# Fitting a minibinder to a Fur family regulator

The surface this binder covers is mostly helical, with hydrophobic and aromatic side chains lying among several arginines. It belongs to a Fur family transcriptional regulator from Haematospirillum, and our sequence may be just one domain of that protein.

Target: MIPFPAPDHDHRRCRQSALDRAEALCMQQGARLTVARRQVLEILWEDHRPVSAYGILHRLNEAGGRVAPMAVYRALDFLVERGLAHRLNSLNAFVACSDAGHSVISGVWFFICSRCGQVAETQDTSIARAVSSAADRIGFAISAQIVEIMGVCPDCFASSVEEHS

Starting minibinder, 87 residues: SDGLEAFRRAARRLGVEGLITPELYALVEEFVAAEEEELAEGEDEDEGEYTEEDFEKFFRWLMEEHPSPETLMRFFRDFLRRWRRRR

In silico complex, binder last:
Amino acid sequence: MIPFPAPDHDHRRCRQSALDRAEALCMQQGARLTVARRQVLEILWEDHRPVSAYGILHRLNEAGGRVAPMAVYRALDFLVERGLAHRLNSLNAFVACSDAGHSVISGVWFFICSRCGQVAETQDTSIARAVSSAADRIGFAISAQIVEIMGVCPDCFASSVEEHS
Amino acid sequence: SDGLEAFRRAARRLGVEGLITPELYALVEEFVAAEEEELAEGEDEDEGEYTEEDFEKFFRWLMEEHPSPETLMRFFRDFLRRWRRRR
Repeated sequence: MIPFPAPDHDHRRCRQSALDRAEALCMQQGARLTVARRQVLEILWEDHRPVSAYGILHRLNEAGGRVAPMAVYRALDFLVERGLAHRLNSLNAFVACSDAGHSVISGVWFFICSRCGQVAETQDTSIARAVSSAADRIGFAISAQIVEIMGVCPDCFASSVEEHS
Repeated sequence: SDGLEAFRRAARRLGVEGLITPELYALVEEFVAAEEEELAEGEDEDEGEYTEEDFEKFFRWLMEEHPSPETLMRFFRDFLRRWRRRR
């Protein structure tokens, strides 16, 4: 279970650690975290919020990026395939994977804050087993399980309870 | 070129070929040529030539943000103009 990040955590150190883990995972899989792949992943980690493909392109253009527009699409496909990023269909956006390298076949649940856009990623083995059992009964081969749940994160909920302003 | 023809076929499949101006064709030609020269020297096959599938996915990707075909093609042209200036 990967909770929502604390408001005052060190994003820079968290991002550096995640990028080091991503590079190690790629090496274990016989792949490389190329410049394009790394730059896209860095953008996804900047503030723990989903970023659309246009948002990634825009940020790369502002930074004077070395990544061609078409390479962004290829990088996103690579990152999603390797479990380093997830596509959130309800938002048409991408988020960095908090637990890099896990398979979407076993089920991934996303809790998306409708007020601030932060995302918590989790897995639930009891639900995953129920889905797999149902699929087996009808002979369906599961390729992915993705659940996106909209709501309000603890920080945004606490702010609304204060109501002083 | 093969990349430019891939672009044309993708646009035809998606029904937007008629919106491609002569300037856009020229910008795409420059883009394909430059990108093929600038691809990383690694052995990663993902950094090869642009195919019809690459352009088709790119157009579908942009269409999610720009549902008007005219606006999509204008966005792509303007993006390539900025890309060219940065080179």

All structures and outcomes here are computed, and none has been measured in an experiment. Each mutant is built on the best design so far and compared with it.

## 1. K57R

Let's talk about K57R, which swaps a binder lysine resting against the target's Tyr73. It isn't predicted to change binding, so the starting design stays. The positive charge is preserved, but the modelled pose is too uncertain to say what the arginine touches.

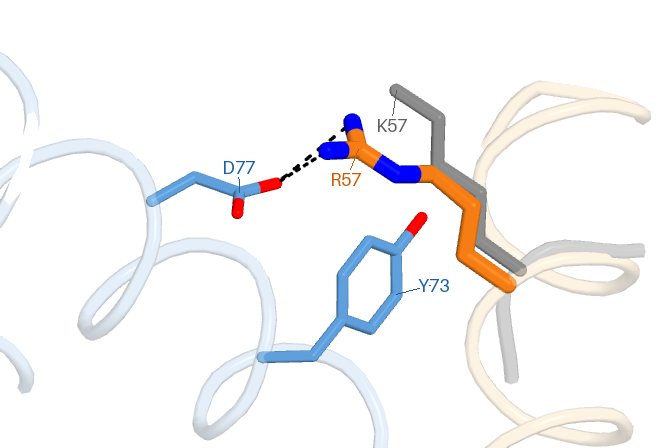
K57R near the target's Tyr73 and Asp77, with the old side chain gray, the new one orange and target residues blue. The close-ups each come from a single predicted structure, whose polar contacts are dashed; only those that persist from model to model count as bonds in the text.

## 2. F55W

The binder's Phe55, in helix 3, lies against the target's Met70. Per the model, binding after F55W moves neither up nor down. Tryptophan meets the same methionine, so the larger ring seems to add little.

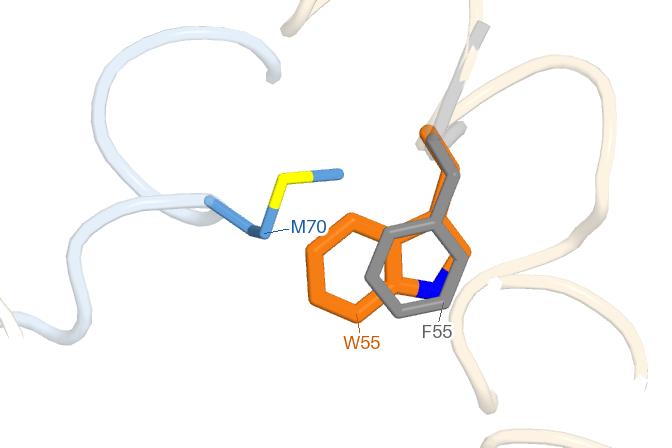
F55W beside the target's Met70.

## 3. E65D

Binder Glu65 leans on the target's Tyr54. For the E65D variant, predicted binding is essentially unchanged. The shorter acid keeps that contact and hydrogen-bonds to the target's Ser52 and Tyr54 backbone, but these bonds bring no clear benefit.

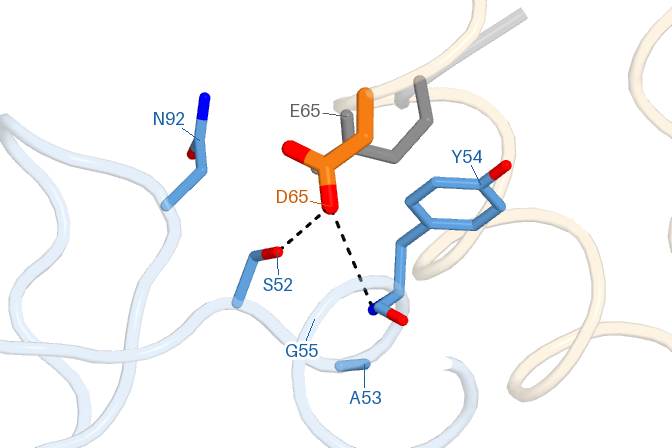
E65D with the target's Ser52, Ala53 and Tyr54.

## 4. D46G/E47Q/L62Q/E65K

In the binder's loop, Asp46 forms a salt bridge with target Arg37 and a backbone hydrogen bond to Arg74, while Glu47 grazes Thr34 and Arg74. In helix 3, Leu62 has no consistent partner and Glu65 meets target Tyr54.

This mutant underperforms the best design so far in predicted binding, and no reliable pose emerges. Removing acids beside an arginine-rich surface is a plausible cause, though no single swap can be blamed.

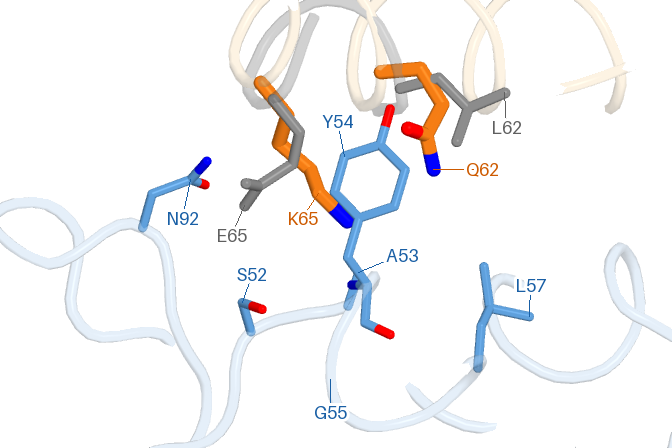
E65K and L62Q, laid onto the earlier design's pose, near the target's Tyr54, Leu57 and Asn92.

## 5. L39G/H66L

Binder Leu39 makes no lasting contact, and His66 sits against the target's Tyr54. Computed binding after L39G/H66L is about the same. Leu66 still covers the tyrosine. The binder's loop gains links to target Arg37 and Thr34 but loses one to Arg74, perhaps an even trade.

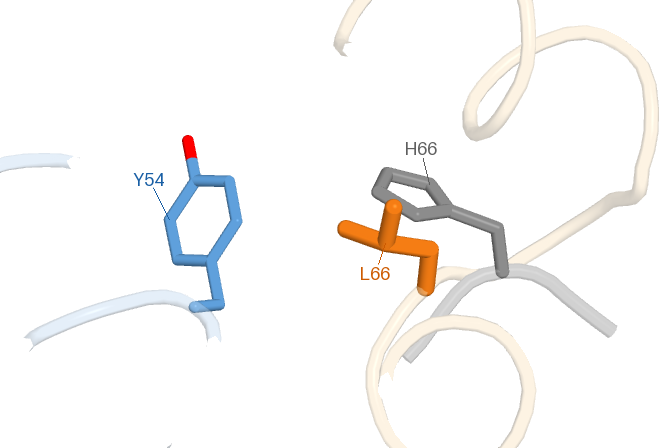
H66L beside the target's Tyr54.

## 6. F75L

Phe75, in the binder's helix 4, also touches target Tyr54. Predicted affinity after F75L stands level with the best design so far. Leucine maintains the contact, suggesting that an aromatic ring is optional here.

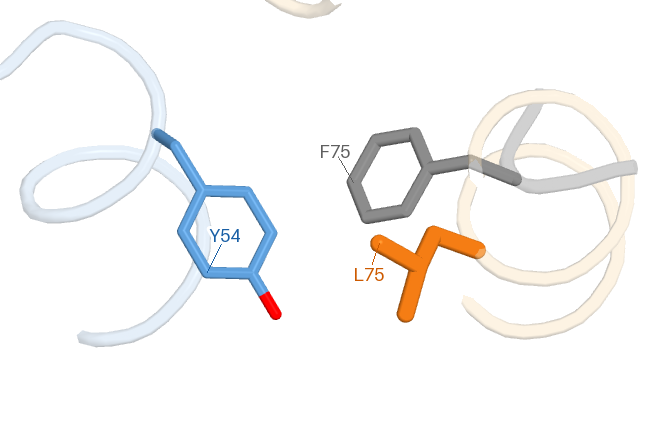
F75L beside the target's Tyr54.

## 7. W61D/F79E

Next come two aromatic-to-acid swaps. Binder Trp61 covers the target's Ala53, Val72, Tyr73 and Leu76, while Phe79 contacts its Leu57, Asn61 and Pro69. The pair is predicted to help binding, and this becomes the best design so far.

Asp61 stays against target Tyr73 and forms a salt bridge with Arg87, which binder Glu64 gives up. Glu79 hydrogen-bonds to target Asn61 and still touches Pro69. Elsewhere, binder Glu47 pairs with target Arg37. Better charge matching may outweigh the lost hydrophobic contact, but the two swaps can't be separated.

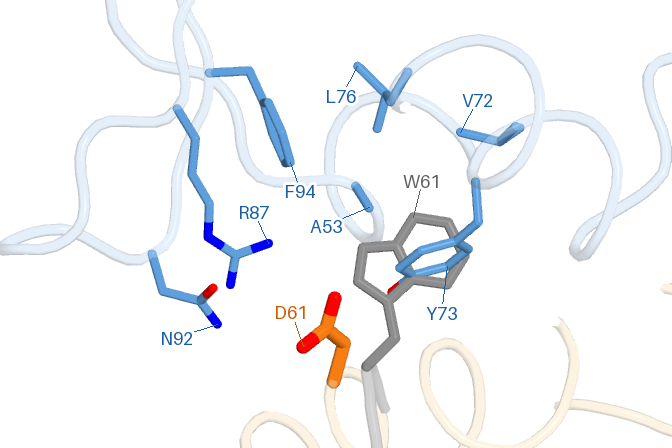
W61D among the target's Ala53, Val72, Tyr73, Leu76 and Arg87.

## 8. E49P

Binder Glu49 hydrogen-bonds through its backbone to target Arg74. With E49P, the model's estimate of binding holds steady. Proline only brushes the arginine, so this particular bond looks dispensable.

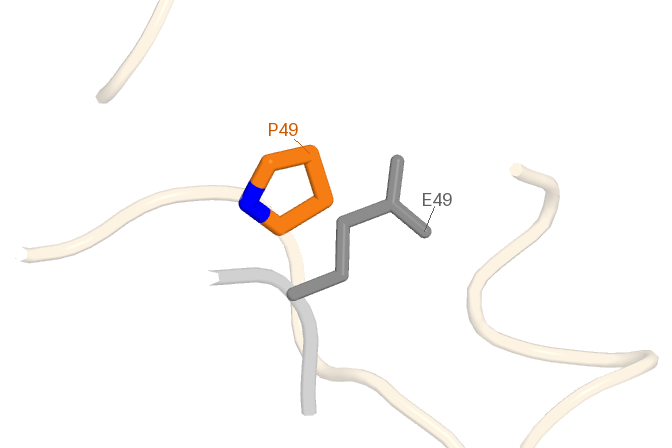
E49P, with no target residue close enough to draw.

## 9. H66F/W83H

Binder His66 now only skims target Tyr54, and Trp83 rests on Ala68. For the H66F/W83H variant, binding probably stays as it is. Phe66 settles against the tyrosine and His83 keeps the alanine contact, so both sites appear to tolerate a different ring.

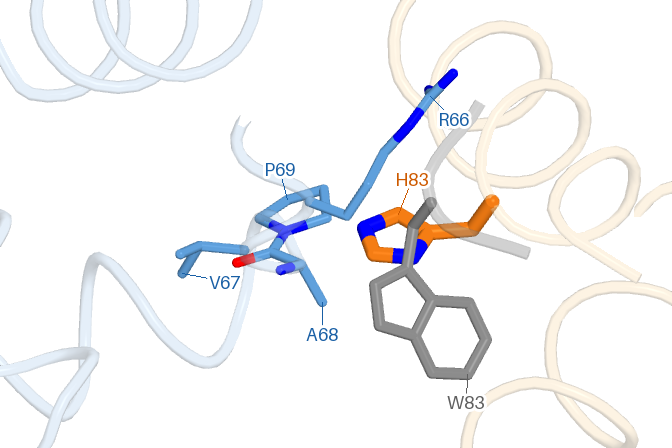
W83H near the target's Ala68 and Pro69.

## 10. D54E

Binder Asp54 forms a salt bridge with target Arg74 while sitting near the like-charged Asp77. The mutant carrying D54E outperforms the best design so far in the prediction and replaces it.

Glutamate has the same neighbors, so the contacts alone don't explain the gain. Its extra methylene may let the carboxylate meet the arginine at a better angle.

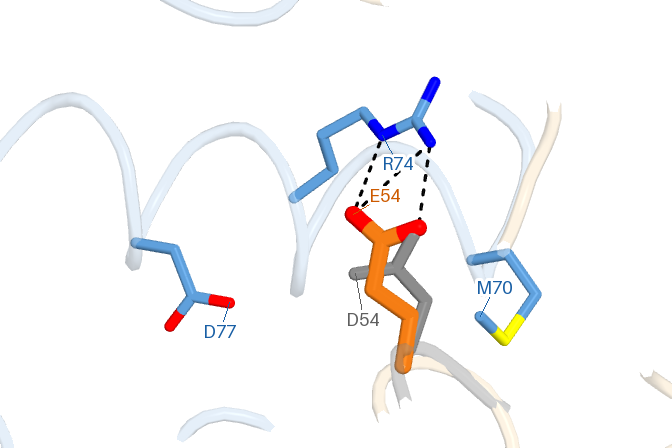
D54E with the target's Met70, Arg74 and Asp77.

## 11. F31Y/E49L/L80F/R86M

Binder Phe31 touches target Ala68 and Met70, Glu49's backbone bonds to Arg74, and Leu80 meets Pro69. Binder Arg86 hydrogen-bonds to target Asn61 and the backbone around Gly65. Predicted binding after these four swaps is weaker.

Tyr31, Leu49 and Phe80 keep their predecessors' contacts, but Met86 retains only a backbone bond to target Arg66. Methionine can't replace arginine's side-chain hydrogen bonds, making R86M a likely, though unproven, cause.

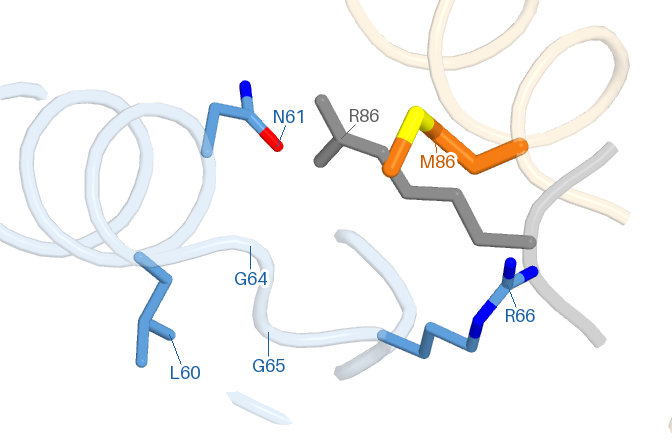
R86M near the target's Asn61, Gly65 and Arg66.

## 12. E64R

Binder Glu64, in helix 3, hardly reaches the target's Asn92. Computed affinity after E64R stands above that of the best design so far, and the swap is kept.

Arginine makes equally little contact, so any benefit may be indirect. Over in helix 2, binder Phe31 shifts from target Ala68 to Pro69, and Glu35 now lies against Met70 and hydrogen-bonds to its backbone.

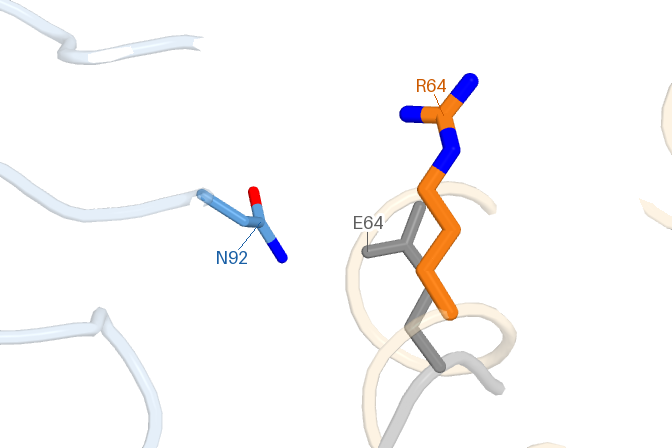
E64R near the target's Asn92.

## 13. E35Q

Now consider E35Q. Binder Glu35 touches target Pro69 and Met70 and bonds to the latter's backbone. The swap makes no real difference to predicted binding and is set aside. Glutamine preserves the hydrogen bond, which apparently needs no charge.

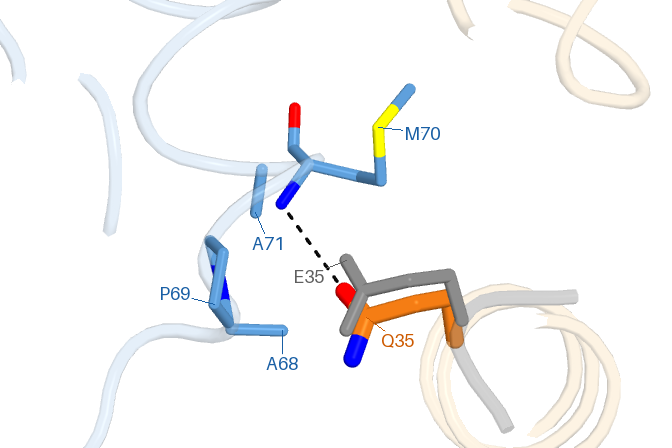
E35Q beside the target's Pro69 and Met70.

## 14. Y50W/E54R

Binder Tyr50 lies against target Met70 and Arg74 and hydrogen-bonds to Ala71's backbone, while Glu54 pairs with Arg74. Per the model, binding after Y50W/E54R drops sharply.

Trp50 keeps only the Met70 contact. Arg54 finds a salt bridge with target Asp77 but puts positive charge beside Arg74, and the backbone bonds from binder Gly48 and Glu49 to that arginine vanish. Together, the swaps seem to dismantle the hold on Arg74.

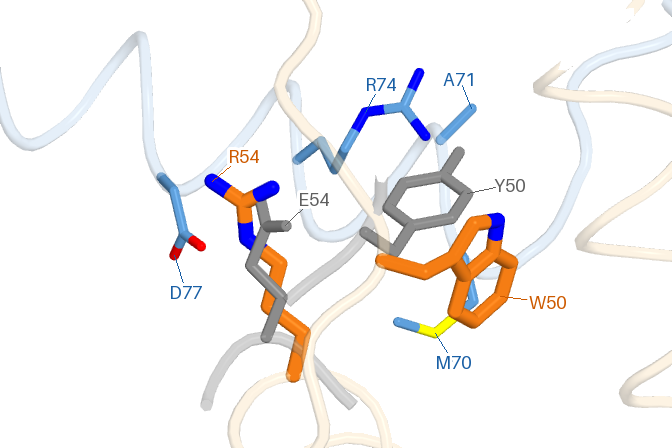
Y50W and E54R with the target's Met70, Ala71, Arg74 and Asp77.

## 15. E47K/F58V/E65A/E79I

Binder Glu47 forms salt bridges with target Arg37 and Arg74, and Phe58 spans Pro69, Met70 and Tyr73. Binder Glu65 touches target Tyr54, and Glu79 touches Pro69. For this variant, predicted binding deteriorates badly.

Lys47 loses the salt bridges, Val58 falls short of Pro69, and Ala65 makes no stable contact. Ile79 adds target Leu57, but the whole pose shifts. Lost charge pairing and thinner packing could both contribute.

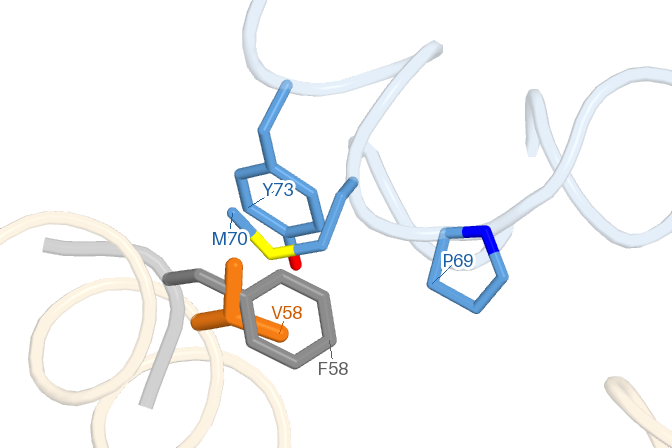
F58V with the target's Pro69, Met70 and Tyr73.

## 16. R64A

Binder Arg64 just grazes target Asn92. The mutant carrying R64A falls below the best design so far in modelled binding.

Alanine has no regular partner, the pose moves, and the helix 2 contacts that arrived with E64R disappear. Arginine may favor that placement of the binder, although its own contacts don't show how.

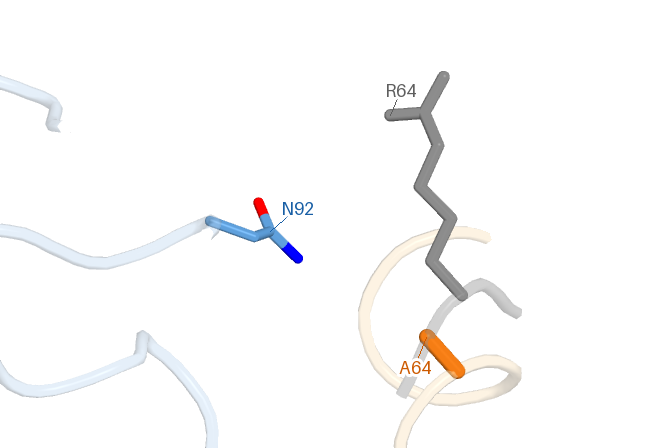
R64A near the target's Asn92.

## 17. E54L

Binder Glu54 holds its salt bridge to target Arg74. Predicted binding after E54L is much weaker.

Leucine nestles against target Met70, Tyr73 and Arg74, but the salt bridge is gone and the binder shifts. With this swap made alone, the inference is fairly direct: hydrophobic packing can't substitute for the acid.

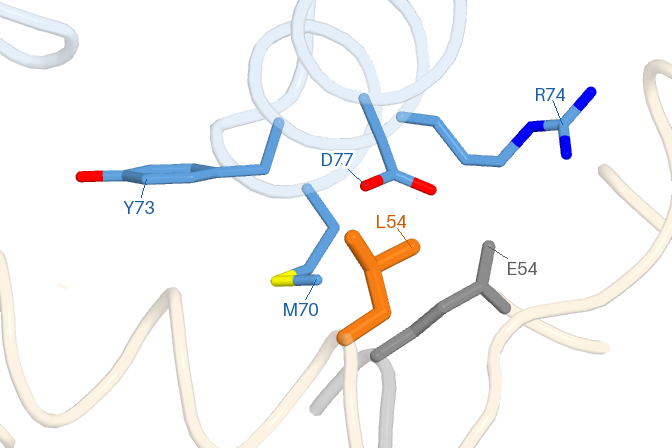
E54L among the target's Met70, Tyr73, Arg74 and Asp77.

## 18. E35Q/D44E/M73I/W83H

Binder Glu35 contacts target Pro69 and Met70, and Asp44 pairs with Arg32 and touches Thr34. Binder Met73 and Trp83 have no persistent partners. Predicted affinity after these swaps rises above that of the best design so far, and all four are kept.

Gln35 retains the Met70 backbone bond, while Ile73 and His83 stay off the target. Glu44 hydrogen-bonds to target Thr34 and pairs with Arg37. Nearby, binder Glu45 also reaches Arg37, and Glu43's backbone bonds to Arg32. A better-seated loop is an appealing explanation, since E35Q alone was neutral, but D44E is never tested by itself.

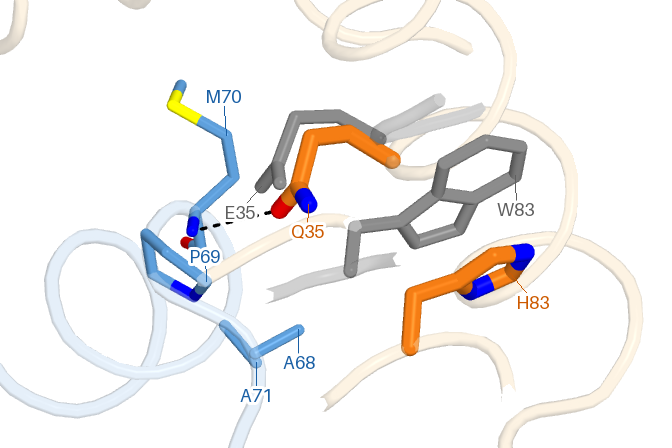
E35Q and W83H near the target's Ala68, Pro69 and Met70.

## What this target wants

The best design overall is mutant 18, carrying E35Q/D44E/D54E/W61D/E64R/M73I/F79E/W83H. It is predicted to bind far better than the start, with a confidently modelled interface.

Final sequence: SDGLEAFRRAARRLGVEGLITPELYALVEEFVAAQEEELAEGEEEDEGEYTEEEFEKFFRDLMREHPSPETLIRFFRDELRRHRRRR

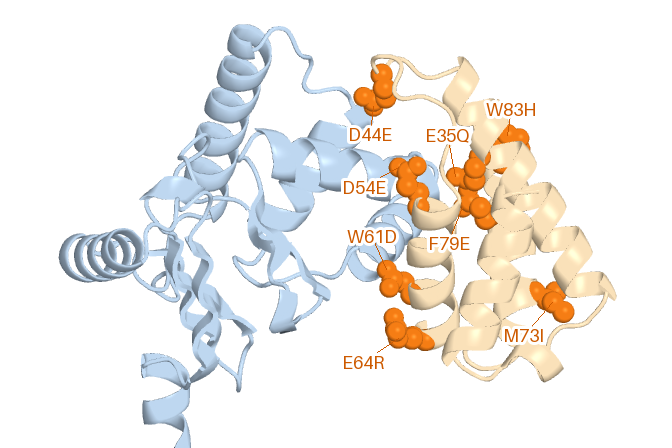
The final complex, with the target pale blue, the binder pale orange and side chains that differ from the start as orange spheres.

The predictions favor acids facing the target's arginines. The clearest case is binder position 54, opposite Arg74, where glutamate beats aspartate and leucine fares much worse. Binder Glu47 and the backbone of Gly48 and Glu49 also engage Arg74, while Glu44 and Glu45 serve Arg37.

Beside these charges, the favored design covers the target's Pro69, Met70 and Tyr73 with aromatic binder residues: Phe31, Tyr50, Phe55 and Phe58. Its Gln35 and Arg86 supply hydrogen bonds to the target's backbone. The model also prefers the Asp61/Glu79 pair to the original aromatics, and arginine at binder position 64 despite its scant contact. Positions 65, 66 and 75, around target Tyr54, accept several side chains.

The predictions argue most firmly against removing the acid at binder position 54. With less certainty, because the swaps came in groups, they also discourage positive charge at 47 or 54, stripping acids from the loop, shrinking Phe58 and giving up Arg86.